Interviewer: How does an antibody grip a surface that mixes greasy side chains, charges and exposed backbone? The target is a HigA family addiction module antidote protein from Pseudomonadota.

Its sequence: MHMHNPAHPGEILKDWLDDLDQTIAGFADRIDVSRTTMSKIINGHSRVTADVDLRLAAALGTTEGYWLRIQTQRDLWEAKQQARPNIQRLALAA

The starting Fv: VH: EVQLVESGGGLVQPGGSLRLSCAASGFSIDNTPMSWVRQAPGKGLEWVATIVGDLDPTYYLDSVKGRFTISRDSSKNTLYLQMNSLRAEDTAVYYCAPPIDPYIDYWGQGTLVTVSS VL: DIQMTQSPSSLSASVGDRVTITCKASQNISNMLAWYQQKPGKAPKTLIYLASLLETGVPSRFSGSGSGTDFTLTISSLQPEDFATYFCLQIRKIKPTFGQGTKVEIK

Co-folded model of the target and the binder:
């Protein structure tokens, strides 16, 4: 089964911050990430990196990798929207 | 091994009070938003309350606001639900869980609360 | 709040049948949906997260699809152990909400 148009982690994070009454700027300061970097993630212009995932886990109490897994599903979906070459499976049977 | 063990349920009259406990092991309850979810006999799952982080943002089902309080004790790694002014419709099995984070995919066995005359 | 509506509320099927359960969100939740299985007297168990990813140990006959507001859980060949109630759950917001459940009965 395919995932269909999965969320960018920034969309989910923005919804969480709104629920927590946190501004983008205030939250960026809290996790010691530049306000520009935070804004790019929230708006879908930058990926969540492993470093940012760990900062989010510390502040929000998510499992490490939570935000990266959301990012990964988005990245795979986007790559599948492009034409893909026909690649043969390696012959693994002895 | 992650475990969640609920306790504190029992039979109580309408208007009474109970405090439920959820002892966690294998992870820190400070590391995920924690929730209470209930299931009335023969019915579906209903979210009751969530607590997020040390800043104590808490969220409640509308019908329990003002009557129930979610809290935690980090030193005991234990989540609580203080239930006051109990009503018959509060009768349910109460589970603690972190349903927002499915990678901590554990629910306790539940504790039964029965509100009856 | 985000409301989750499941259908059907119950169904009966024979071993080997393909079973489909749907879940509809009152607003866009992207792929932030999980499916749970609950057997009588037991706590719920996660089957699927992020709409389509199987949890560890879940048989491949289970699959999930959808994004936005409309989601489907499919059991491709129903087995006797699949007799249970199934719930969807949105996890887009910190306040999680559940569907009402679908009881699957074996004929």
């Amino acid at each position: 089964m395919h995932m269909h148009n999965p969320a960018h982690p920034g969309e989910i994070l923005k919804d969480w911050l709104d629920d927590l009454d946190q501004t983008i700027a205030g939250f960026a300061d809290r996790i010691d990430v530049s306000r520009t970097t935070m804004s790019k993630i929230i708006n879908g212009h930058s990926r969540v990196t492993a470093d940012v995932d760990l900062r989010l886990a510390a502040a929000l109490g998510t499992t490490e990798g939570y935000w990266l897994r959301i990012q990964t599903q988005r990245d795979l979906w986007e790559a599948k929207q492009q034409a893909r070459p026909n690649i043969q499976r390696l012959a693994l049977a002895a | 091994e992650v475990q969640l063990v609920e306790s504190g349920g029992g039979l109580v009259q309408p208007g009474g009070s109970l405090r439920l406990s959820c002892a966690a092991s294998g992870f820190s309850i400070d590391n995920t938003p924690m929730s209470w979810v209930r299931q009335a006999p023969g019915k579906g799952l209903e979210w009751v309350a969530t607590i997020v982080g040390d800043l104590d943002p808490t969220y409640y089902l509308d019908s329990v606001k003002g009557r129930f309080t979610i809290s935690r004790d980090s030193s005991k790694n234990t989540l609580y639900l203080q239930m006051n002014s109990l009503r018959a419709e509060d009768t349910a099995v109460y589970y603690c869980a972190p349903p927002i984070d499915p990678y901590i995919d554990y629910w306790g066995q539940g504790t039964l609360v029965t509100v009856s005359s | 709040d985000i409301q989750m509506t499941q259908s059907p509320s119950s169904l009966s099927a024979s071993v080997g049948d393909r079973v489909t359960i749907t879940c509809k969100a009152s607003q866009n939740i992207s792929n932030m949906l999980a499916w749970y299985q609950q057997k009588p007297g037991k706590a719920p168990k996660t089957l699927i997260y992020l709409a389509s990813l199987l949890e560890t140990g879940v048989p491949s006959r289970f699959s999930g699809s959808g994004s936005g507001t409309d989601f489907t859980l499919t059991i491709s060949s129903l087995q006797p152990e699949d007799f249970a109630t199934y719930f969807c759950l949105q996890i887009r917001k910190i306040k999680p909400t559940f569907g009402q459940g679908t009881k699957v009965e074996i004929k």

Designer: Every structure and outcome here is a computed prediction, untested by experiment. Binder residues carry VH or VL, and the others belong to the target. Numbering is sequential along each chain. The parent sequence means the best design so far.

Interviewer: VH Thr58, in CDR-H2, has no stable target contact. Does T58P hurt binding?

Designer: No, predicted binding is essentially unchanged, so the parent sequence stays. Proline makes no stable contact either. Elsewhere, one salt bridge forms and another breaks.

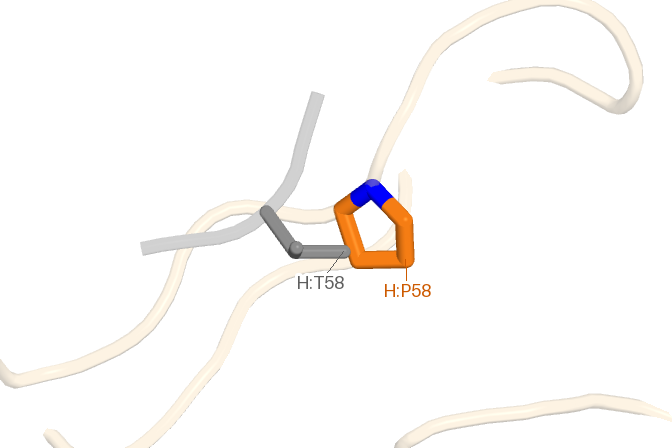
VH T58P, with the old binder overlaid on the new pose, the old side chain gray and the new orange; target residues, otherwise blue, are too distant to draw. Here and below, any dashes link polar atoms that lie close in one sampled model; some don't hold up in repeat predictions, and the text doesn't count them.

Interviewer: I only have budget for mutants that improve binding. Does VH N31E qualify? This CDR-H1 asparagine grazes Gly61, Thr62 and Thr63.

Designer: It doesn't; predicted binding is flat. Glutamate only brushes Gly61, and its charge finds no partner.

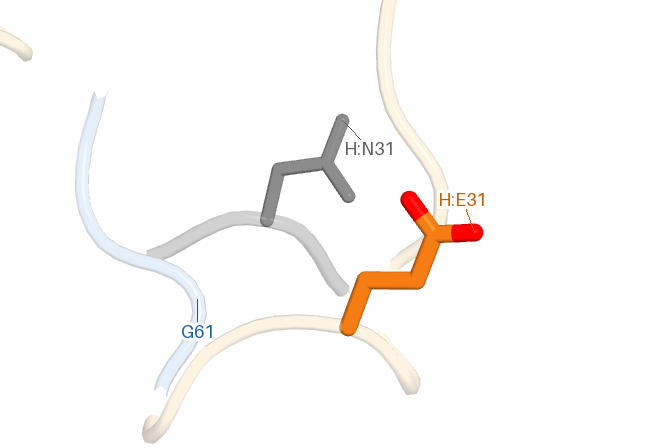
VH N31E beside target Gly61.

Interviewer: VH Thr32 shares a backbone hydrogen bond with Gly61. How does T32S alter recognition?

Designer: Modelled recognition is unchanged. Serine loses that bond and merely skims Leu60 and Gly61, suggesting the bond contributes little here.

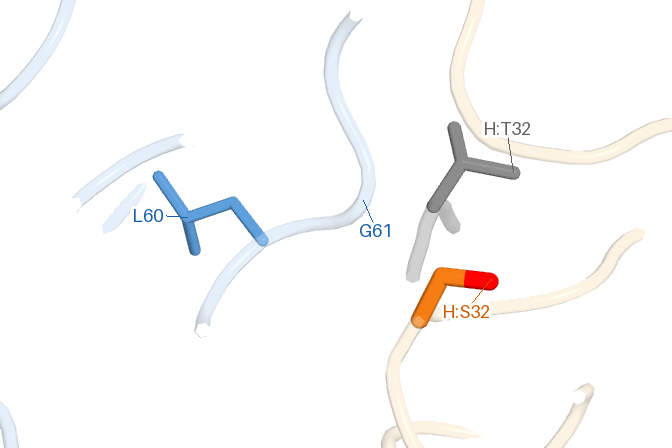
VH T32S near target Leu60 and Gly61, with the old binder overlaid on the new pose.

Interviewer: In CDR-L1, VL Asn31 rests against Pro6 and hydrogen-bonds to Ala7's backbone. Does N31Y hurt?

Designer: Yes, it hurts predicted binding, so asparagine stays. Tyrosine keeps Pro6, meets Gln73 and bonds to Ile70's backbone instead. A short polar side chain that reaches Ala7 probably fits better.

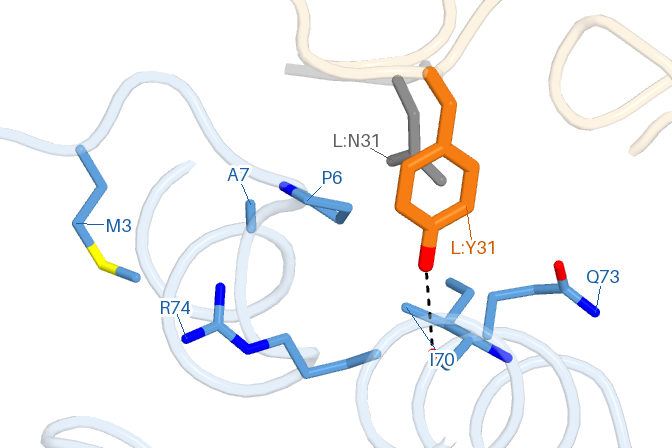
VL N31Y among target Pro6, Ala7, Ile70 and Gln73.

Interviewer: Do VH T32N, VH V52S and VL I91T together earn a place in my budget? The old residues respectively bond to Gly61, contact Leu20, and graze Trp16 and Tyr66.

Designer: They don't; computed binding is flat. VH Ser52 trades Leu20 packing for a hydrogen bond to Leu60's backbone, VH Asn32 loses Gly61, and VL Thr91 stays peripheral. Gains and losses may cancel.

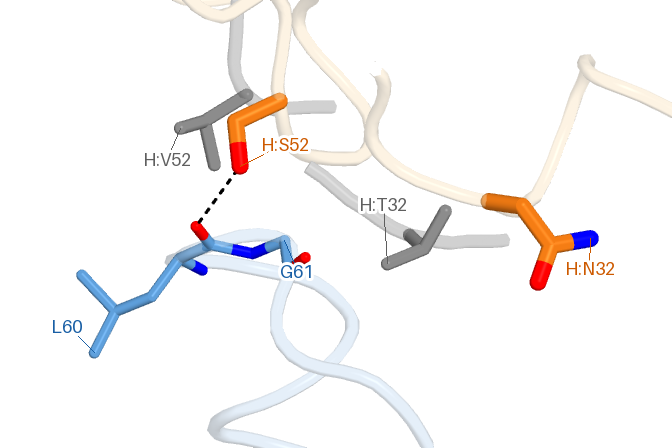
VH V52S and T32N near target Leu60 and Gly61, with the old binder overlaid on the new pose.

Interviewer: VL Ser52, in CDR-L2, has no lasting contact. How does S52R alter recognition?

Designer: Predicted recognition stays level. Arginine hydrogen-bonds to Gln73, but repulsion from nearby Lys80 may offset that.

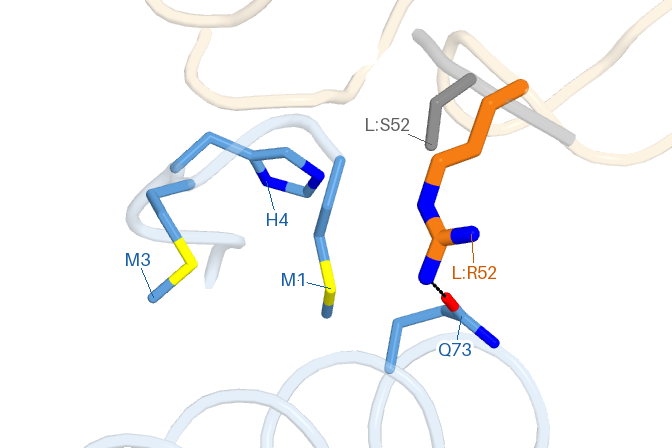
VL S52R with target Met1, Met3, His4 and Gln73.

Interviewer: VH Val52 lies against Leu20, and VL Ser30 against Ala7. Does pairing VH V52T with VL S30Y hurt binding?

Designer: No, it is predicted to help, and this becomes the parent sequence. Threonine retains Leu20, while tyrosine covers Pro6 as well as Ala7. The ring plausibly buries more surface, but other contacts shift too, and neither mutation is tested alone.

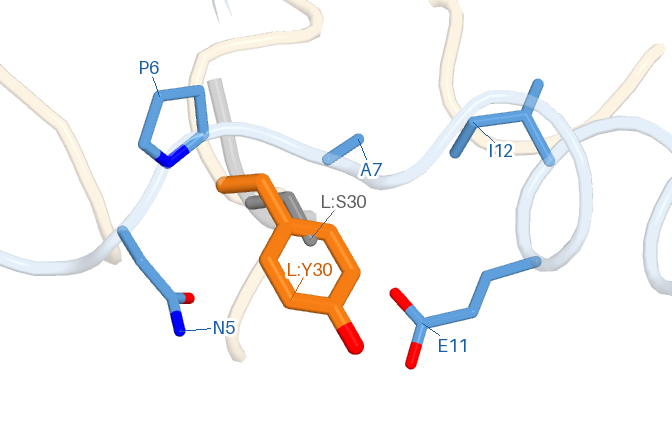
VL S30Y with target Pro6, Ala7, Glu11 and Ile12.

Interviewer: Does combining VH P57L, VL K93R and VL K95A qualify for my budget? VH Pro57 now lacks stable contacts. In CDR-L3, VL Lys93 touches Asp19 and salt-bridges Asp15, while VL Lys95 grazes Asp19.

Designer: It qualifies; predicted binding goes up, and all three carry forward. VH Leu57 reaches Leu20 and Gln22, VL Arg93 bridges both aspartates, and VL Ala95 sits clear. Arginine's broad charged group probably suits the acidic pair, though the credit cannot be divided.

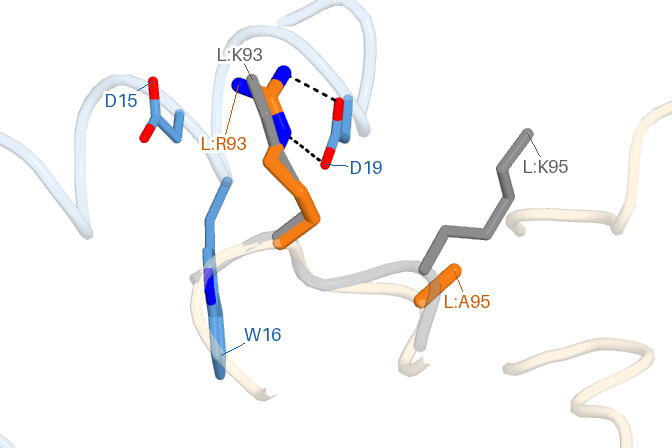
VL K93R and K95A with target Asp15, Trp16 and Asp19.

Interviewer: How do VH D54E, VH D101N and VL N31D together alter recognition? VH Asp54 brushes Ala58 and Ala59. VH Asp101, in CDR-H3, bonds to Thr63 and touches Thr62 and Tyr66. VL Asn31 still holds Pro6 and Ala7.

Designer: Modelled recognition is unchanged, so none is kept. VH Glu54 settles against Ala58, while VH Asn101 retains only a bond to Thr63's side chain. VL Asp31 preserves asparagine's contacts, consistent with their similar shapes.

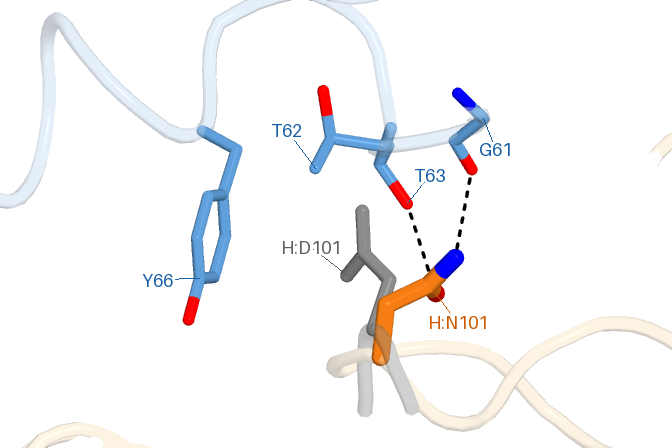
VH D101N with target Gly61, Thr62, Thr63 and Tyr66.

Interviewer: VL Arg93 pairs with Asp15 and Asp19. Does R93Y hurt binding?

Designer: Yes, predicted binding falls, so arginine stays. Tyrosine still leans on Asp15 but forms neither salt bridge, suggesting that positive charge matters here.

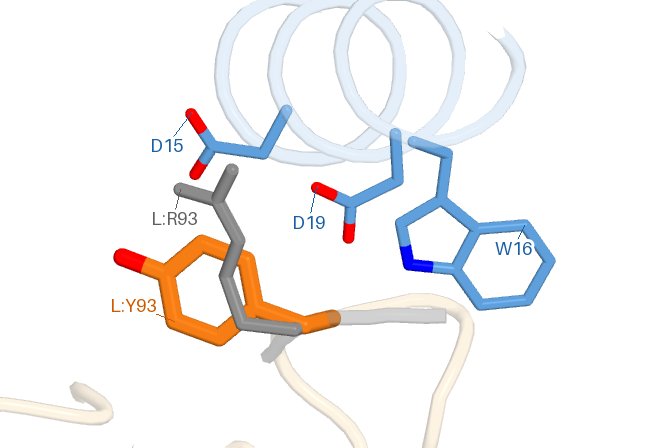
VL R93Y with target Asp15, Trp16 and Asp19.

Interviewer: VH Gly53 just reaches Ala59. Is G53R worth my budget?

Designer: It isn't; expected binding is flat. Arginine only skims Ala57 and Ala58, gaining no salt bridge.

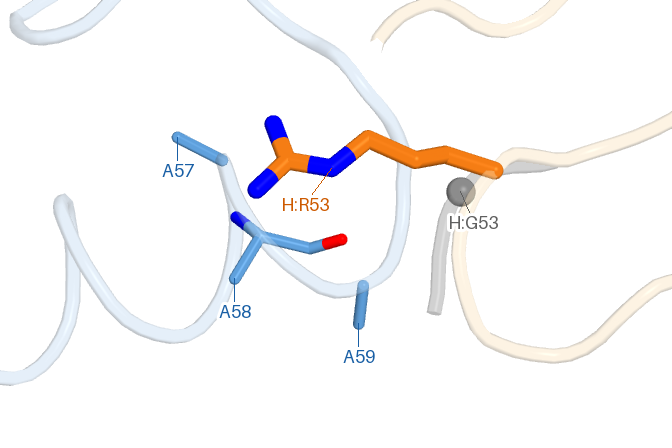
VH G53R beside target Ala57, Ala58 and Ala59.

Interviewer: VH Pro33, in CDR-H1, sits against Leu60 and Gly61. How does P33L alter recognition?

Designer: Predicted recognition improves, and leucine joins the parent sequence. It keeps both contacts, reaches Trp16 and forms a backbone hydrogen bond with Gly61. CDR-H2 also gains backbone bonds to Ala59 and Leu60. Leucine offers longer nonpolar reach and the backbone NH that proline lacks, and either may contribute.

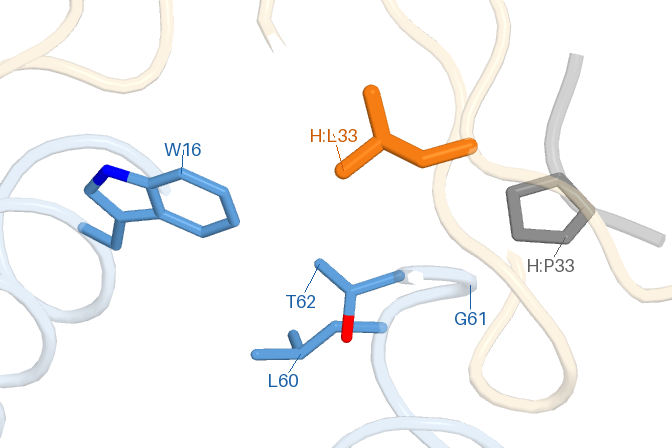
VH P33L with target Trp16, Leu60, Gly61 and Thr62.

Interviewer: With VH Leu33 against Trp16, Leu60 and Gly61, and VL Arg93 bridging the aspartates, does VH L33N plus VL R93N hurt?

Designer: Yes, computed binding drops, and both are discarded. VH Asn33 bonds to the Leu60 and Gly61 backbones but loses Trp16, and VL Asn93 makes no salt bridges. Lost packing, lost charge or both could be responsible.

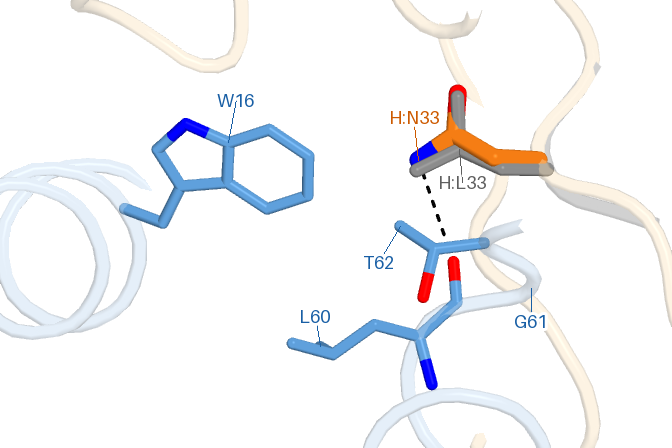
VH L33N with target Trp16, Leu60, Gly61 and Thr62.

Interviewer: VL Leu50, in CDR-L2, contacts Arg69 and Ile70. Does L50I qualify for funding?

Designer: It doesn't; predicted binding is flat. Isoleucine only grazes Met3, Arg69 and Gln73, so leucine's closer packing seems dispensable.

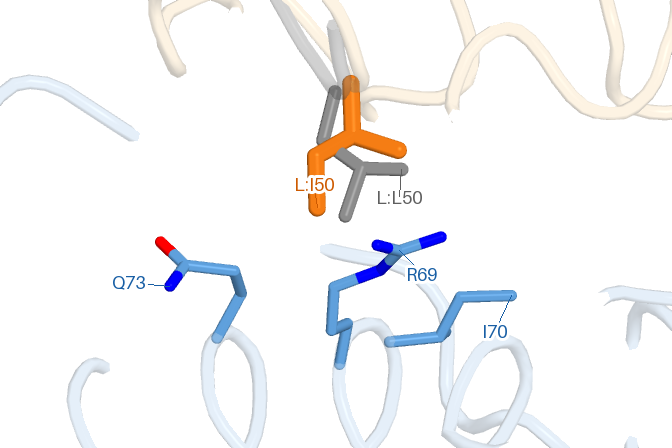
VL L50I with target Arg69, Ile70 and Gln73.

Interviewer: VH Asp54 now shares backbone bonds with Ala58 and Ala59. VH Ile100 touches Trp16 and bonds through its backbone to Tyr66. How does VH D54G with VH I100G alter recognition?

Designer: Recognition is predicted to be unchanged, and the parent sequence stands. Both glycines retain only glancing contact, and VH Asp101 loses a salt bridge to Arg69. The contacts don't explain this tolerance.

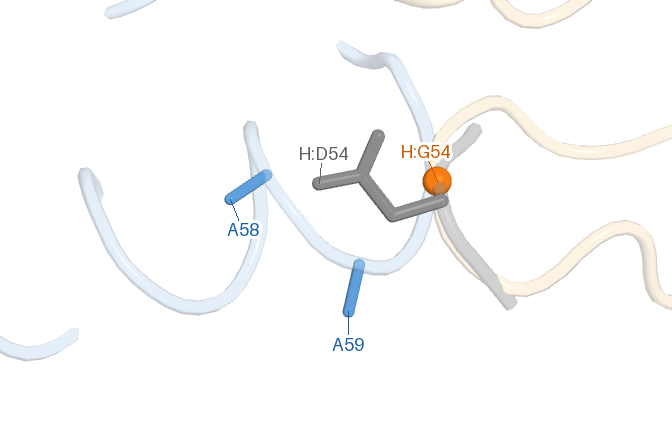
VH D54G beside target Ala58 and Ala59.

Interviewer: Does combining VH L55D, VH L57I and VL Y30L hurt? VH Leu55 contacts Phe27, Arg30 and Ala59; VH Leu57 meets Leu20 and Gln22; VL Tyr30 covers Pro6, Ala7, Glu11 and Ile12.

Designer: No, predicted binding is essentially unchanged, and none carries forward. VH Asp55 disengages, VH Ile57 keeps only Leu20, and VL Leu30 only Ala7. Why those losses cost so little is unclear.

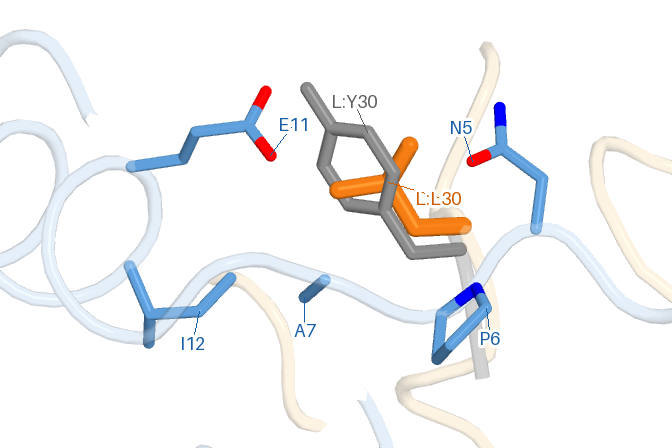
VL Y30L with target Pro6, Ala7, Glu11 and Ile12.

Interviewer: Which design comes out best overall?

Designer: The one carrying VH P33L, V52T and P57L with VL S30Y, K93R and K95A. It is predicted to bind far better than the start, with a confidently modelled interface.

Its sequence: VH: EVQLVESGGGLVQPGGSLRLSCAASGFSIDNTLMSWVRQAPGKGLEWVATITGDLDLTYYLDSVKGRFTISRDSSKNTLYLQMNSLRAEDTAVYYCAPPIDPYIDYWGQGTLVTVSS VL: DIQMTQSPSSLSASVGDRVTITCKASQNIYNMLAWYQQKPGKAPKTLIYLASLLETGVPSRFSGSGSGTDFTLTISSLQPEDFATYFCLQIRRIAPTFGQGTKVEIK

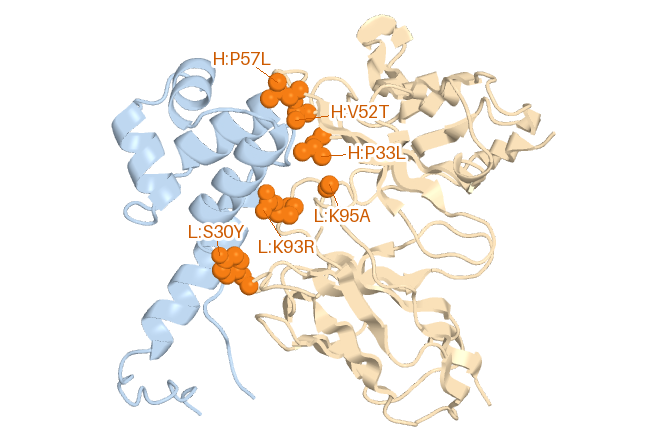
The final complex, with the target pale blue, the binder pale orange and side chains that differ from the start as orange spheres.

Interviewer: So what does this target want from a binder?

Designer: The predictions most clearly favor leucine at VH 33, against Trp16, Leu60 and Gly61; a positive side chain at VL 93, facing Asp15 and Asp19; and a short polar one at VL 31, bonding to Ala7's backbone. Tyrosine at VL 30 and leucine at VH 57 add packing, but arrive alongside other mutations and tolerate nonpolar substitutes.

Around them, the CDR-H2 backbone bonds to Ala58 through Leu60, and VH Asp101 holds Thr63. VL Met32 and VL Ile94 supply nonpolar packing and VL Arg92 pairs with Asp15, though no mutant probes those three.

The predictions disfavor tyrosine at VL 31 and removing the charge at VL 93, and possibly a polar residue at VH 33. Adding charges at the rim, without an opposite charge to meet, brings no predicted gain.